A surface that mixes nonpolar side chains, charged groups and exposed backbone poses an awkward problem: a binder must displace water from the oily parts without leaving the polar ones stranded. The helices and loops of the target here, a putative mitochondrial import inner membrane translocase subunit TIM14 from Eumetazoa, present such a mixture to an antibody Fv. All structures and outcomes below are computed predictions, plausible but unverified by experiment.

Target sequence: MKSFPTMDVNNKYYKGGFEPQMTKREACLILGISPSANKLKIKEAHKRIMLLNHPDKGGSPYLAAKINEAKDFIENNK

Starting binder: VH: EVQLQQSGPELVKPGASVKVSCKASGYTFNLDYVYWVKQNHGESLEWIAYINPLIGIAFYNQKFQGKATVTLDKSSSTAFMHLNSLTSEDSAVYYCARGFLSPEFWGQGTLVTVSA VL: QAVVTQESALTTSPGETVTLTCRSSTGAITEADDVNWVQEKPDHLFSGLIGVISSRFPGVPARFSGSLTGDKAVLTITGAQTEDEAIYFCALDDDDPIVFGGGTKLTVL

Predicted starting complex, target first:
Amino acid sequence: MKSFPTMDVNNKYYKGGFEPQMTKREACLILGISPSANKLKIKEAHKRIMLLNHPDKGGSPYLAAKINEAKDFIENNK
Amino acid sequence: EVQLQQSGPELVKPGASVKVSCKASGYTFNLDYVYWVKQNHGESLEWIAYINPLIGIAFYNQKFQGKATVTLDKSSSTAFMHLNSLTSEDSAVYYCARGFLSPEFWGQGTLVTVSA
Amino acid sequence: QAVVTQESALTTSPGETVTLTCRSSTGAITEADDVNWVQEKPDHLFSGLIGVISSRFPGVPARFSGSLTGDKAVLTITGAQTEDEAIYFCALDDDDPIVFGGGTKLTVL
């Protein structure tokens, strides 16, 4: 994963959680794919992450929503 | 400057477990991955796992499933890798690295020696 | 599983342009394959050079460039310096397992 400076460059404290508005970087991080991933890689990554977020493995509806949001973001923003 | 400080060398007997730590200092992005890499006998590199700090899900090289477990402690900016049931084939230098989609910053390495 | 192949060793001279190659056993390397380049200097000093095929990390000298040529990935050092003597690994993120090449030892004489 490539490290990019963000608006948090000067923040010395670890900052967890999701950004208020989805970004391409965040969507790619959630799905574990590069920004140049093709449609097949996006579909397979989404499926893999959703299976890993299964309730039987400690997954949550909140994370499922974020994973779906990430996929929709990438597909709608080319 | 970003620095990744790994725990010190381990000398252990076969069948034991080790836990390697990797503490980030300086500037740290919460939107990057933590990678774990094995260097065999000073040459070849093998990817072990990476962990997505945002969703807390780890991705493993199938070769290392059951062998390695990776975790994060976000409050201390420290990543951990636990290796179980060690054999002489696990003797190697282990690295943590961080970056978005690519390992940009690397730790100094942790030598693990498994000796009867 | 892919095998990633690199030249085992190359020798160049200061000021020369040298190219290092990275090939996949599973087929041509394309923009979808996210090639990375990593430098190992003496005493296990690792640092990333290039991510996502051609993007230099901050602080990496402009003489380093990454590209795709034909069916392979290439790292080009334009005007090699003595300090560039190192081992260079490519890493291919083609599917779930990231695969490292065997590394190229570059000697600058």

Residues are numbered sequentially along each chain, not by an antibody scheme. Each step mutates the baseline, the best design so far.

## Step 1: Two tyrosines and a serine

Heavy-chain Leu31Tyr and Asn52Ser are tried with light-chain Asp34Tyr. Predicted verdict: a loss. Neither the starting binder nor this variant can be placed reliably on the target, so contacts offer no explanation. The mutations are dropped.

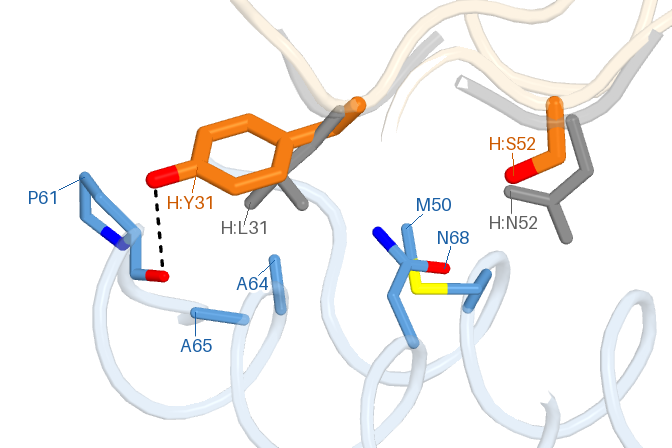
Heavy-chain Leu31Tyr and Asn52Ser, with the old binder laid onto the new pose, show old side chains in gray, new ones in orange, and target Met50, Pro61, Ala64, Ala65 and Asn68 in blue. Throughout, dashed lines are the polar contacts of just the one model drawn; only those that persist from model to model count as bonds in the text.

## Step 2: An acid added, an acid removed

Given heavy-chain Leu101Asp and light-chain Glu31Tyr, the model expects diminished binding. With still no dependable geometry, the cause is unclear, and the baseline stands.

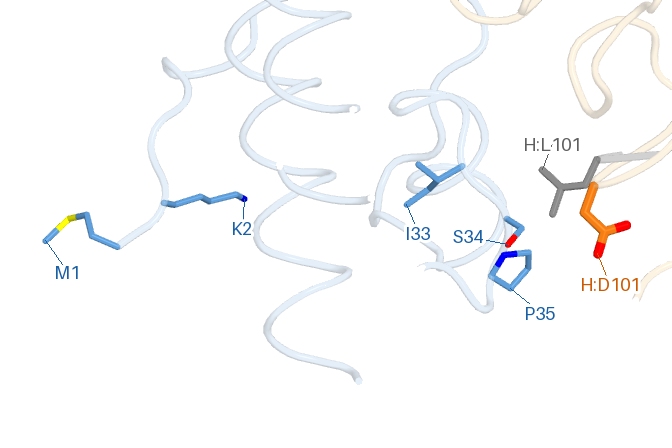
Heavy-chain Leu101Asp is shown with target Ile33, Ser34 and Pro35.

## Step 3: The first loop of each chain

Within the binder, heavy-chain Tyr27Thr and Asp32Arg with light-chain Asp34Val leave predicted affinity about the same. The docking remains uncertain, and the starting design is retained.

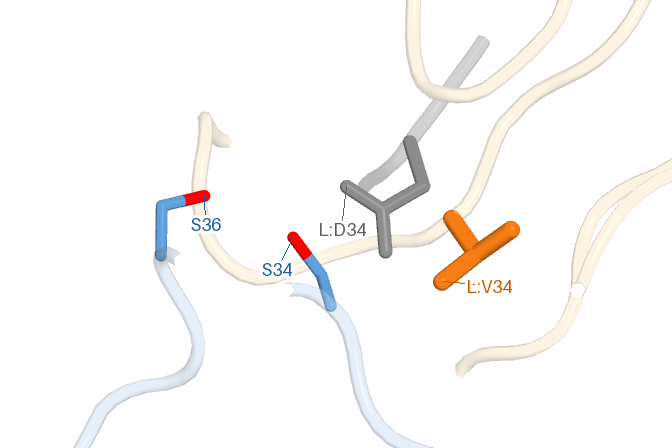
Light-chain Asp34Val appears with target Ser34 and Ser36.

## Step 4: A hydroxyl and a carboxylate

With heavy-chain Phe100Tyr and light-chain Ile53Glu, affinity is expected to increase. A well-defined complex now emerges. In CDR-H3, Tyr100 lies against target Arg25 and Leu29 and hydrogen-bonds to the Arg25 backbone. In CDR-L2, Glu53 rests on target Pro35 and hydrogen-bonds to the backbone of target Ser36.

Neither old side chain could form such bonds, so pairing with exposed backbone plausibly helps fix the orientation, although the two contributions cannot be separated. Both mutations enter the baseline.

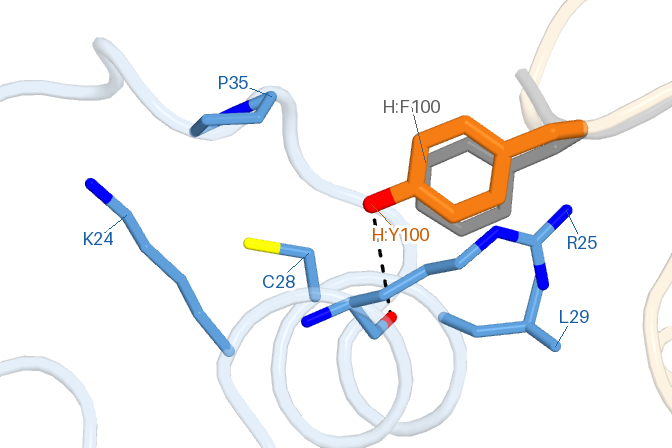
Heavy-chain Phe100Tyr is drawn with target Arg25, Cys28 and Leu29, the old binder laid onto the new pose.

## Step 5: Exchanging acid lengths

The computed effect of light-chain Glu31Asp and Asp96Glu is roughly neutral. Position 31 has no persistent contact in either form. In CDR-L3, Asp96 touches target Lys2 and forms a salt bridge with target Arg48; Glu96 keeps neither, and the binder shifts. That ion pair may therefore be worth little. The baseline is unchanged.

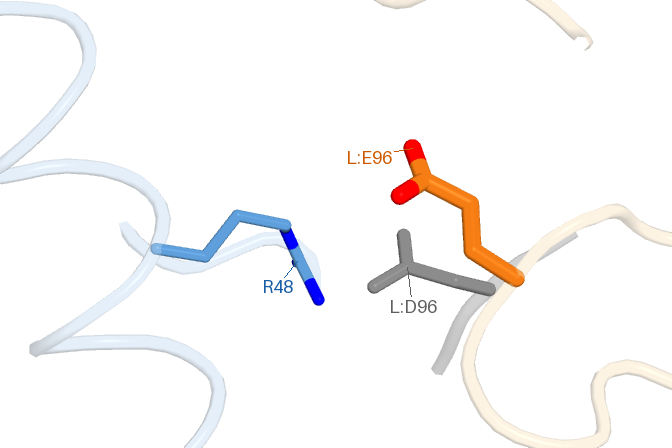
Light-chain Asp96Glu is drawn with target Arg48, the old binder laid onto the new pose.

## Step 6: Tyrosine in both second loops

For heavy-chain Phe59Tyr with light-chain Glu53Tyr, predicted binding goes down sharply. The variant has no reliable placement. In the baseline, heavy-chain Phe59 meets nonpolar target Pro5, Ile49 and Leu52, where a hydroxyl might lose water without finding a partner. The light-chain mutation also replaces the glutamate bonded to target Ser36. Either could be responsible, and neither is kept.

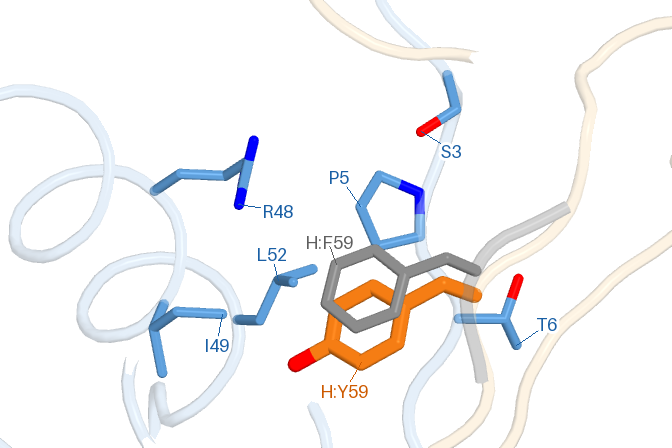
Heavy-chain Phe59Tyr appears with target Pro5, Ile49 and Leu52, the variant laid onto the earlier pose.

## Step 7: Removing a hydroxyl

Heavy-chain Tyr33Phe is tried alone. Predicted verdict: a gain. The CDR-H1 ring still covers target Leu29 and Gly32 but gives up its hydrogen bonds to their backbone, and light-chain Glu53 loses its bond to target Ser36.

The contacts alone do not explain the improvement. Possibly the hydroxyl's bonds fail to repay the cost of taking it out of water. Phe33 is carried forward.

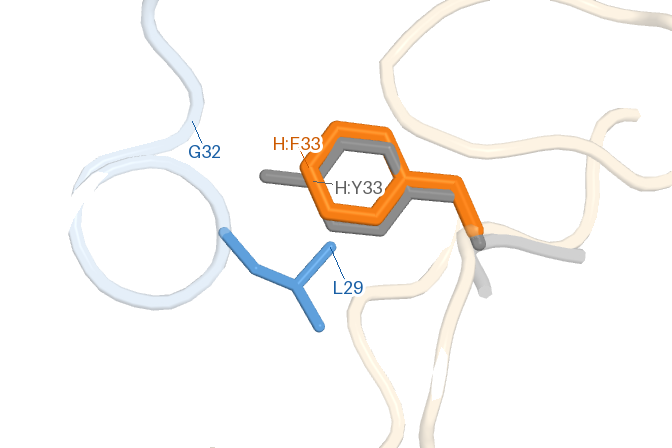
Heavy-chain Tyr33Phe is shown with target Leu29 and Gly32.

## Step 8: One leucine in, another out

Given heavy-chain Phe33Leu and Leu54Glu, the model expects weaker binding. Leu33 keeps target Leu29 but loses Gly32. In CDR-H2, Leu54 nestles against target Phe18, Leu29 and Ile30, whereas Glu54 only grazes target Lys66. The binder shifts, exchanging several other contacts.

A carboxylate seems ill suited to that oily patch, though its effect is not isolated. Both mutations are set aside.

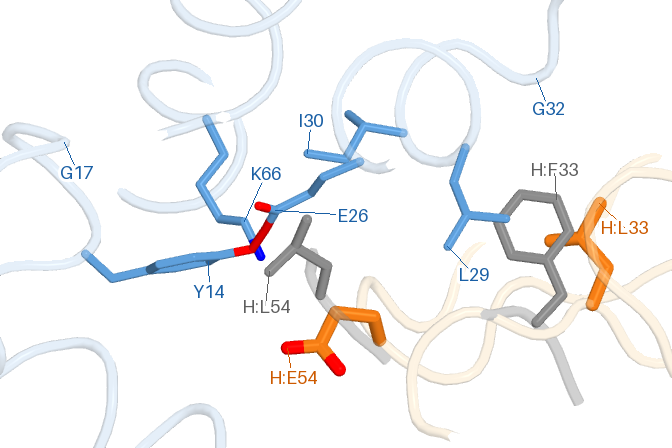
Heavy-chain Leu54Glu and Phe33Leu appear with target Leu29, Ile30, Gly32 and Lys66.

## Step 9: An isomer, an amide and a ring

Within the binder, heavy-chain Ile55Leu and Leu101Asn with light-chain Asp96Tyr greatly decrease predicted affinity. No well-defined complex remains. In the baseline, heavy-chain Ile55 contacts target Ile30 and Ile49, and heavy-chain Leu101 covers target Cys28, Gly32 and Ile33; light-chain Asp96 is marginal. Altered branching or a polar amide could spoil this largely nonpolar fit. The baseline stands.

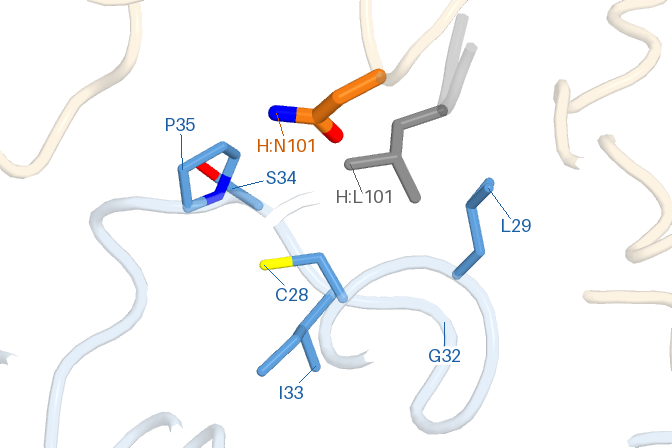
Heavy-chain Leu101Asn is shown with target Cys28, Gly32 and Ile33.

## Step 10: Changing nonpolar shapes

With heavy-chain Leu54Ile and Leu101Trp plus light-chain Ile98Pro, affinity is expected to fall steeply. The docking again becomes uncertain. Both leucines lie directly against the target, so new branching or a bulky indole may not fit. Light-chain Ile98 has no lasting target contact, but proline could distort CDR-L3. None is retained.

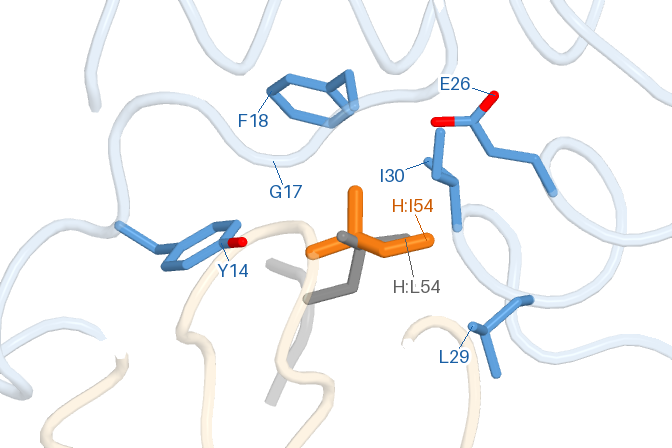
Heavy-chain Leu54Ile is drawn with target Phe18, Leu29 and Ile30.

## Step 11: One extra methylene

The modelled effect of light-chain Asp96Glu alone is about neutral. In this baseline Asp96 merely brushes target Lys2 and Ser3, while Glu96 reaches target Arg48 to form a salt bridge. As in step 5, the pairing seems to matter little, perhaps because water competes for both charges. Asp96 stays.

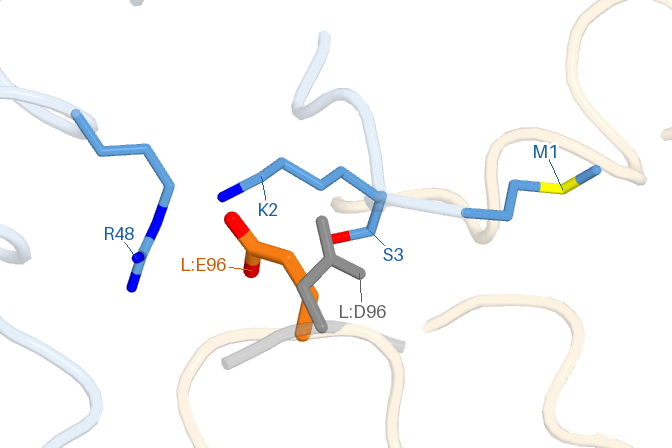
Light-chain Asp96Glu appears with target Lys2, Ser3 and Arg48.

## Step 12: An arginine and a leucine

For heavy-chain Tyr50Arg with light-chain Val52Leu, predicted binding goes down. Tyr50 has no stable target contact, and Arg50 only skims target Gly32. Light-chain Val52 sits against target Ser34, which Leu52 scarcely meets, and neighboring Glu53 loses its packing against target Pro35 and Ser36.

A poorer fit along this target loop may outweigh a new salt bridge between heavy-chain Asp32 and target Arg25. The baseline is kept.

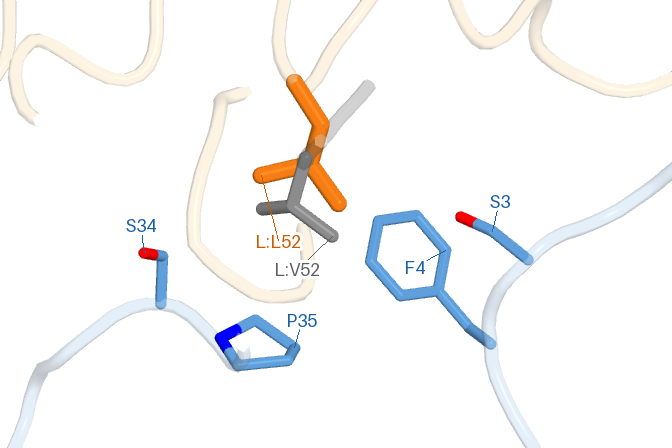
Light-chain Val52Leu is shown with target Ser34 and Pro35.

## Step 13: Smaller residues in CDR-H1

Heavy-chain Asn30Ser and Asp32Gly are tried together. Predicted verdict: a large loss. The variant cannot be placed with confidence, yet Asn30 only brushes target Gly17 and Leu29, and Asp32 only Leu29. Such faint contacts do not account for the result; glycine may loosen the loop. Both mutations are discarded.

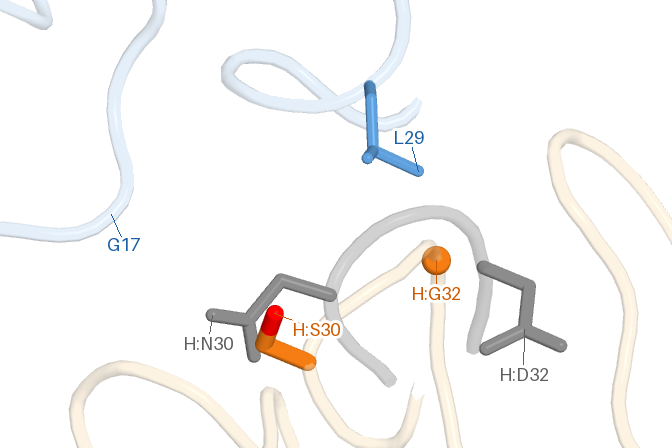
Heavy-chain Asn30Ser and Asp32Gly appear with target Gly17 and Leu29, the variant laid onto the earlier pose.

## Step 14: Two aliphatic side chains

Given heavy-chain Phe33Leu and light-chain Asp34Ile, the model expects greatly improved binding. In CDR-L1, Asp34 hardly reaches target Ser34 and Lys41, whereas Ile34 settles against target Ile33 and Ser34. Heavy-chain Leu33 again keeps target Leu29 and releases Gly32. As the binder shifts, heavy-chain Leu31 trades a backbone hydrogen bond to target Arg25 for packing against Arg25, Glu26 and Leu29, and contacts with target Met7 and Tyr14 disappear.

Replacing a poorly engaged charge with nonpolar packing is a plausible cause. However, Phe33Leu, also present in step 8, is never tested alone, so the credit belongs to the pair. Both join the baseline.

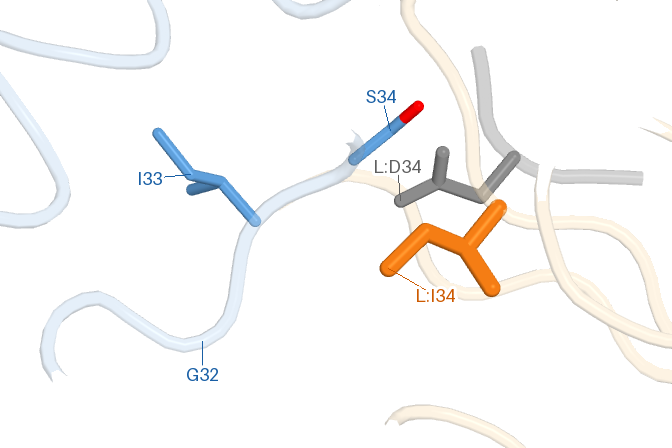
Light-chain Asp34Ile is drawn with target Gly32, Ile33 and Ser34.

## Step 15: Across CDR-H1 and CDR-H2

Within the heavy chain, Leu31Tyr, Pro53Thr and Phe59Ile together increase predicted affinity. Tyr31 gives up target Arg25, keeps Glu26 and Leu29, and adds a hydrogen bond to Glu26. Position 53 makes no sustained contact either way. Ile59 retains target Arg48 but loses Ile49 and Leu52.

The new bond may outweigh the lost packing, though no mutation is isolated. Leu31Tyr also belongs to the losing variant of step 1, so its partners or the surrounding interface probably matter. All three are kept.

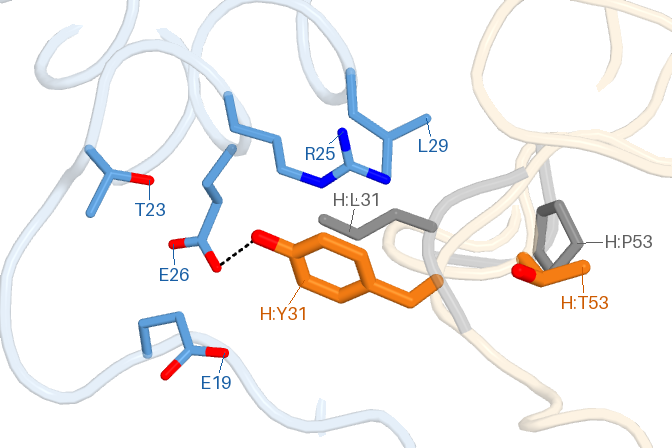
Heavy-chain Leu31Tyr and Pro53Thr appear with target Arg25, Glu26 and Leu29.

## What the target asks of a binder

The design from step 15 is the best overall, with far better predicted binding than the start.

Final binder: VH: EVQLQQSGPELVKPGASVKVSCKASGYTFNYDLVYWVKQNHGESLEWIAYINTLIGIAIYNQKFQGKATVTLDKSSSTAFMHLNSLTSEDSAVYYCARGYLSPEFWGQGTLVTVSA VL: QAVVTQESALTTSPGETVTLTCRSSTGAITEADIVNWVQEKPDHLFSGLIGVESSRFPGVPARFSGSLTGDKAVLTITGAQTEDEAIYFCALDDDDPIVFGGGTKLTVL

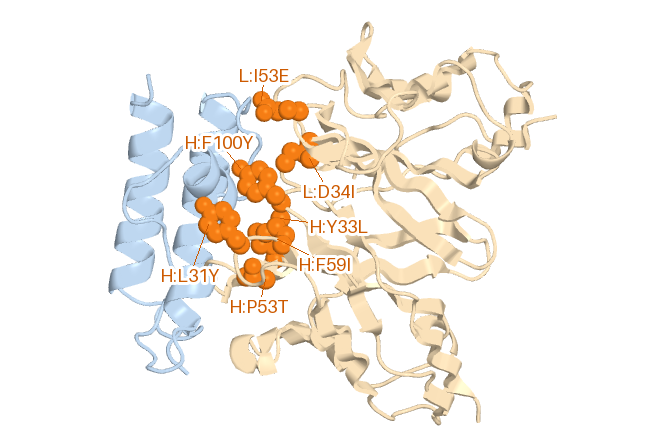
The final complex shows the target in pale blue and the binder in pale orange, with side chains that differ from the start as orange spheres.

The predictions favor a nonpolar core around target Leu29, supplied by heavy-chain Leu33, Leu54 and Leu101. Heavy-chain Ile55 extends it over target Phe18, Ile30 and Leu63, and heavy-chain Ile57 reaches target Leu52. Compact, branched light-chain Ile34 and Val52 cover the target loop at Ser34.

Polar groups appear best placed around this core. Heavy-chain Tyr31 hydrogen-bonds to target Glu26, heavy-chain Tyr100 and Asn52 to the target backbone at Arg25 and Leu29, and light-chain Glu53 to target Ser36. Light-chain Asp33, Asp94 and Asp95 pair with target Lys41, although no step tests them.

The predictions prefer phenylalanine to tyrosine at heavy-chain 33 and give little reward for a salt bridge from light-chain 96. On the evidence of combined mutations only, they discourage polar or reshaped side chains at heavy-chain 54, 55 and 101, larger residues at light-chain 52 and 53, and trimming heavy-chain Asn30 and Asp32.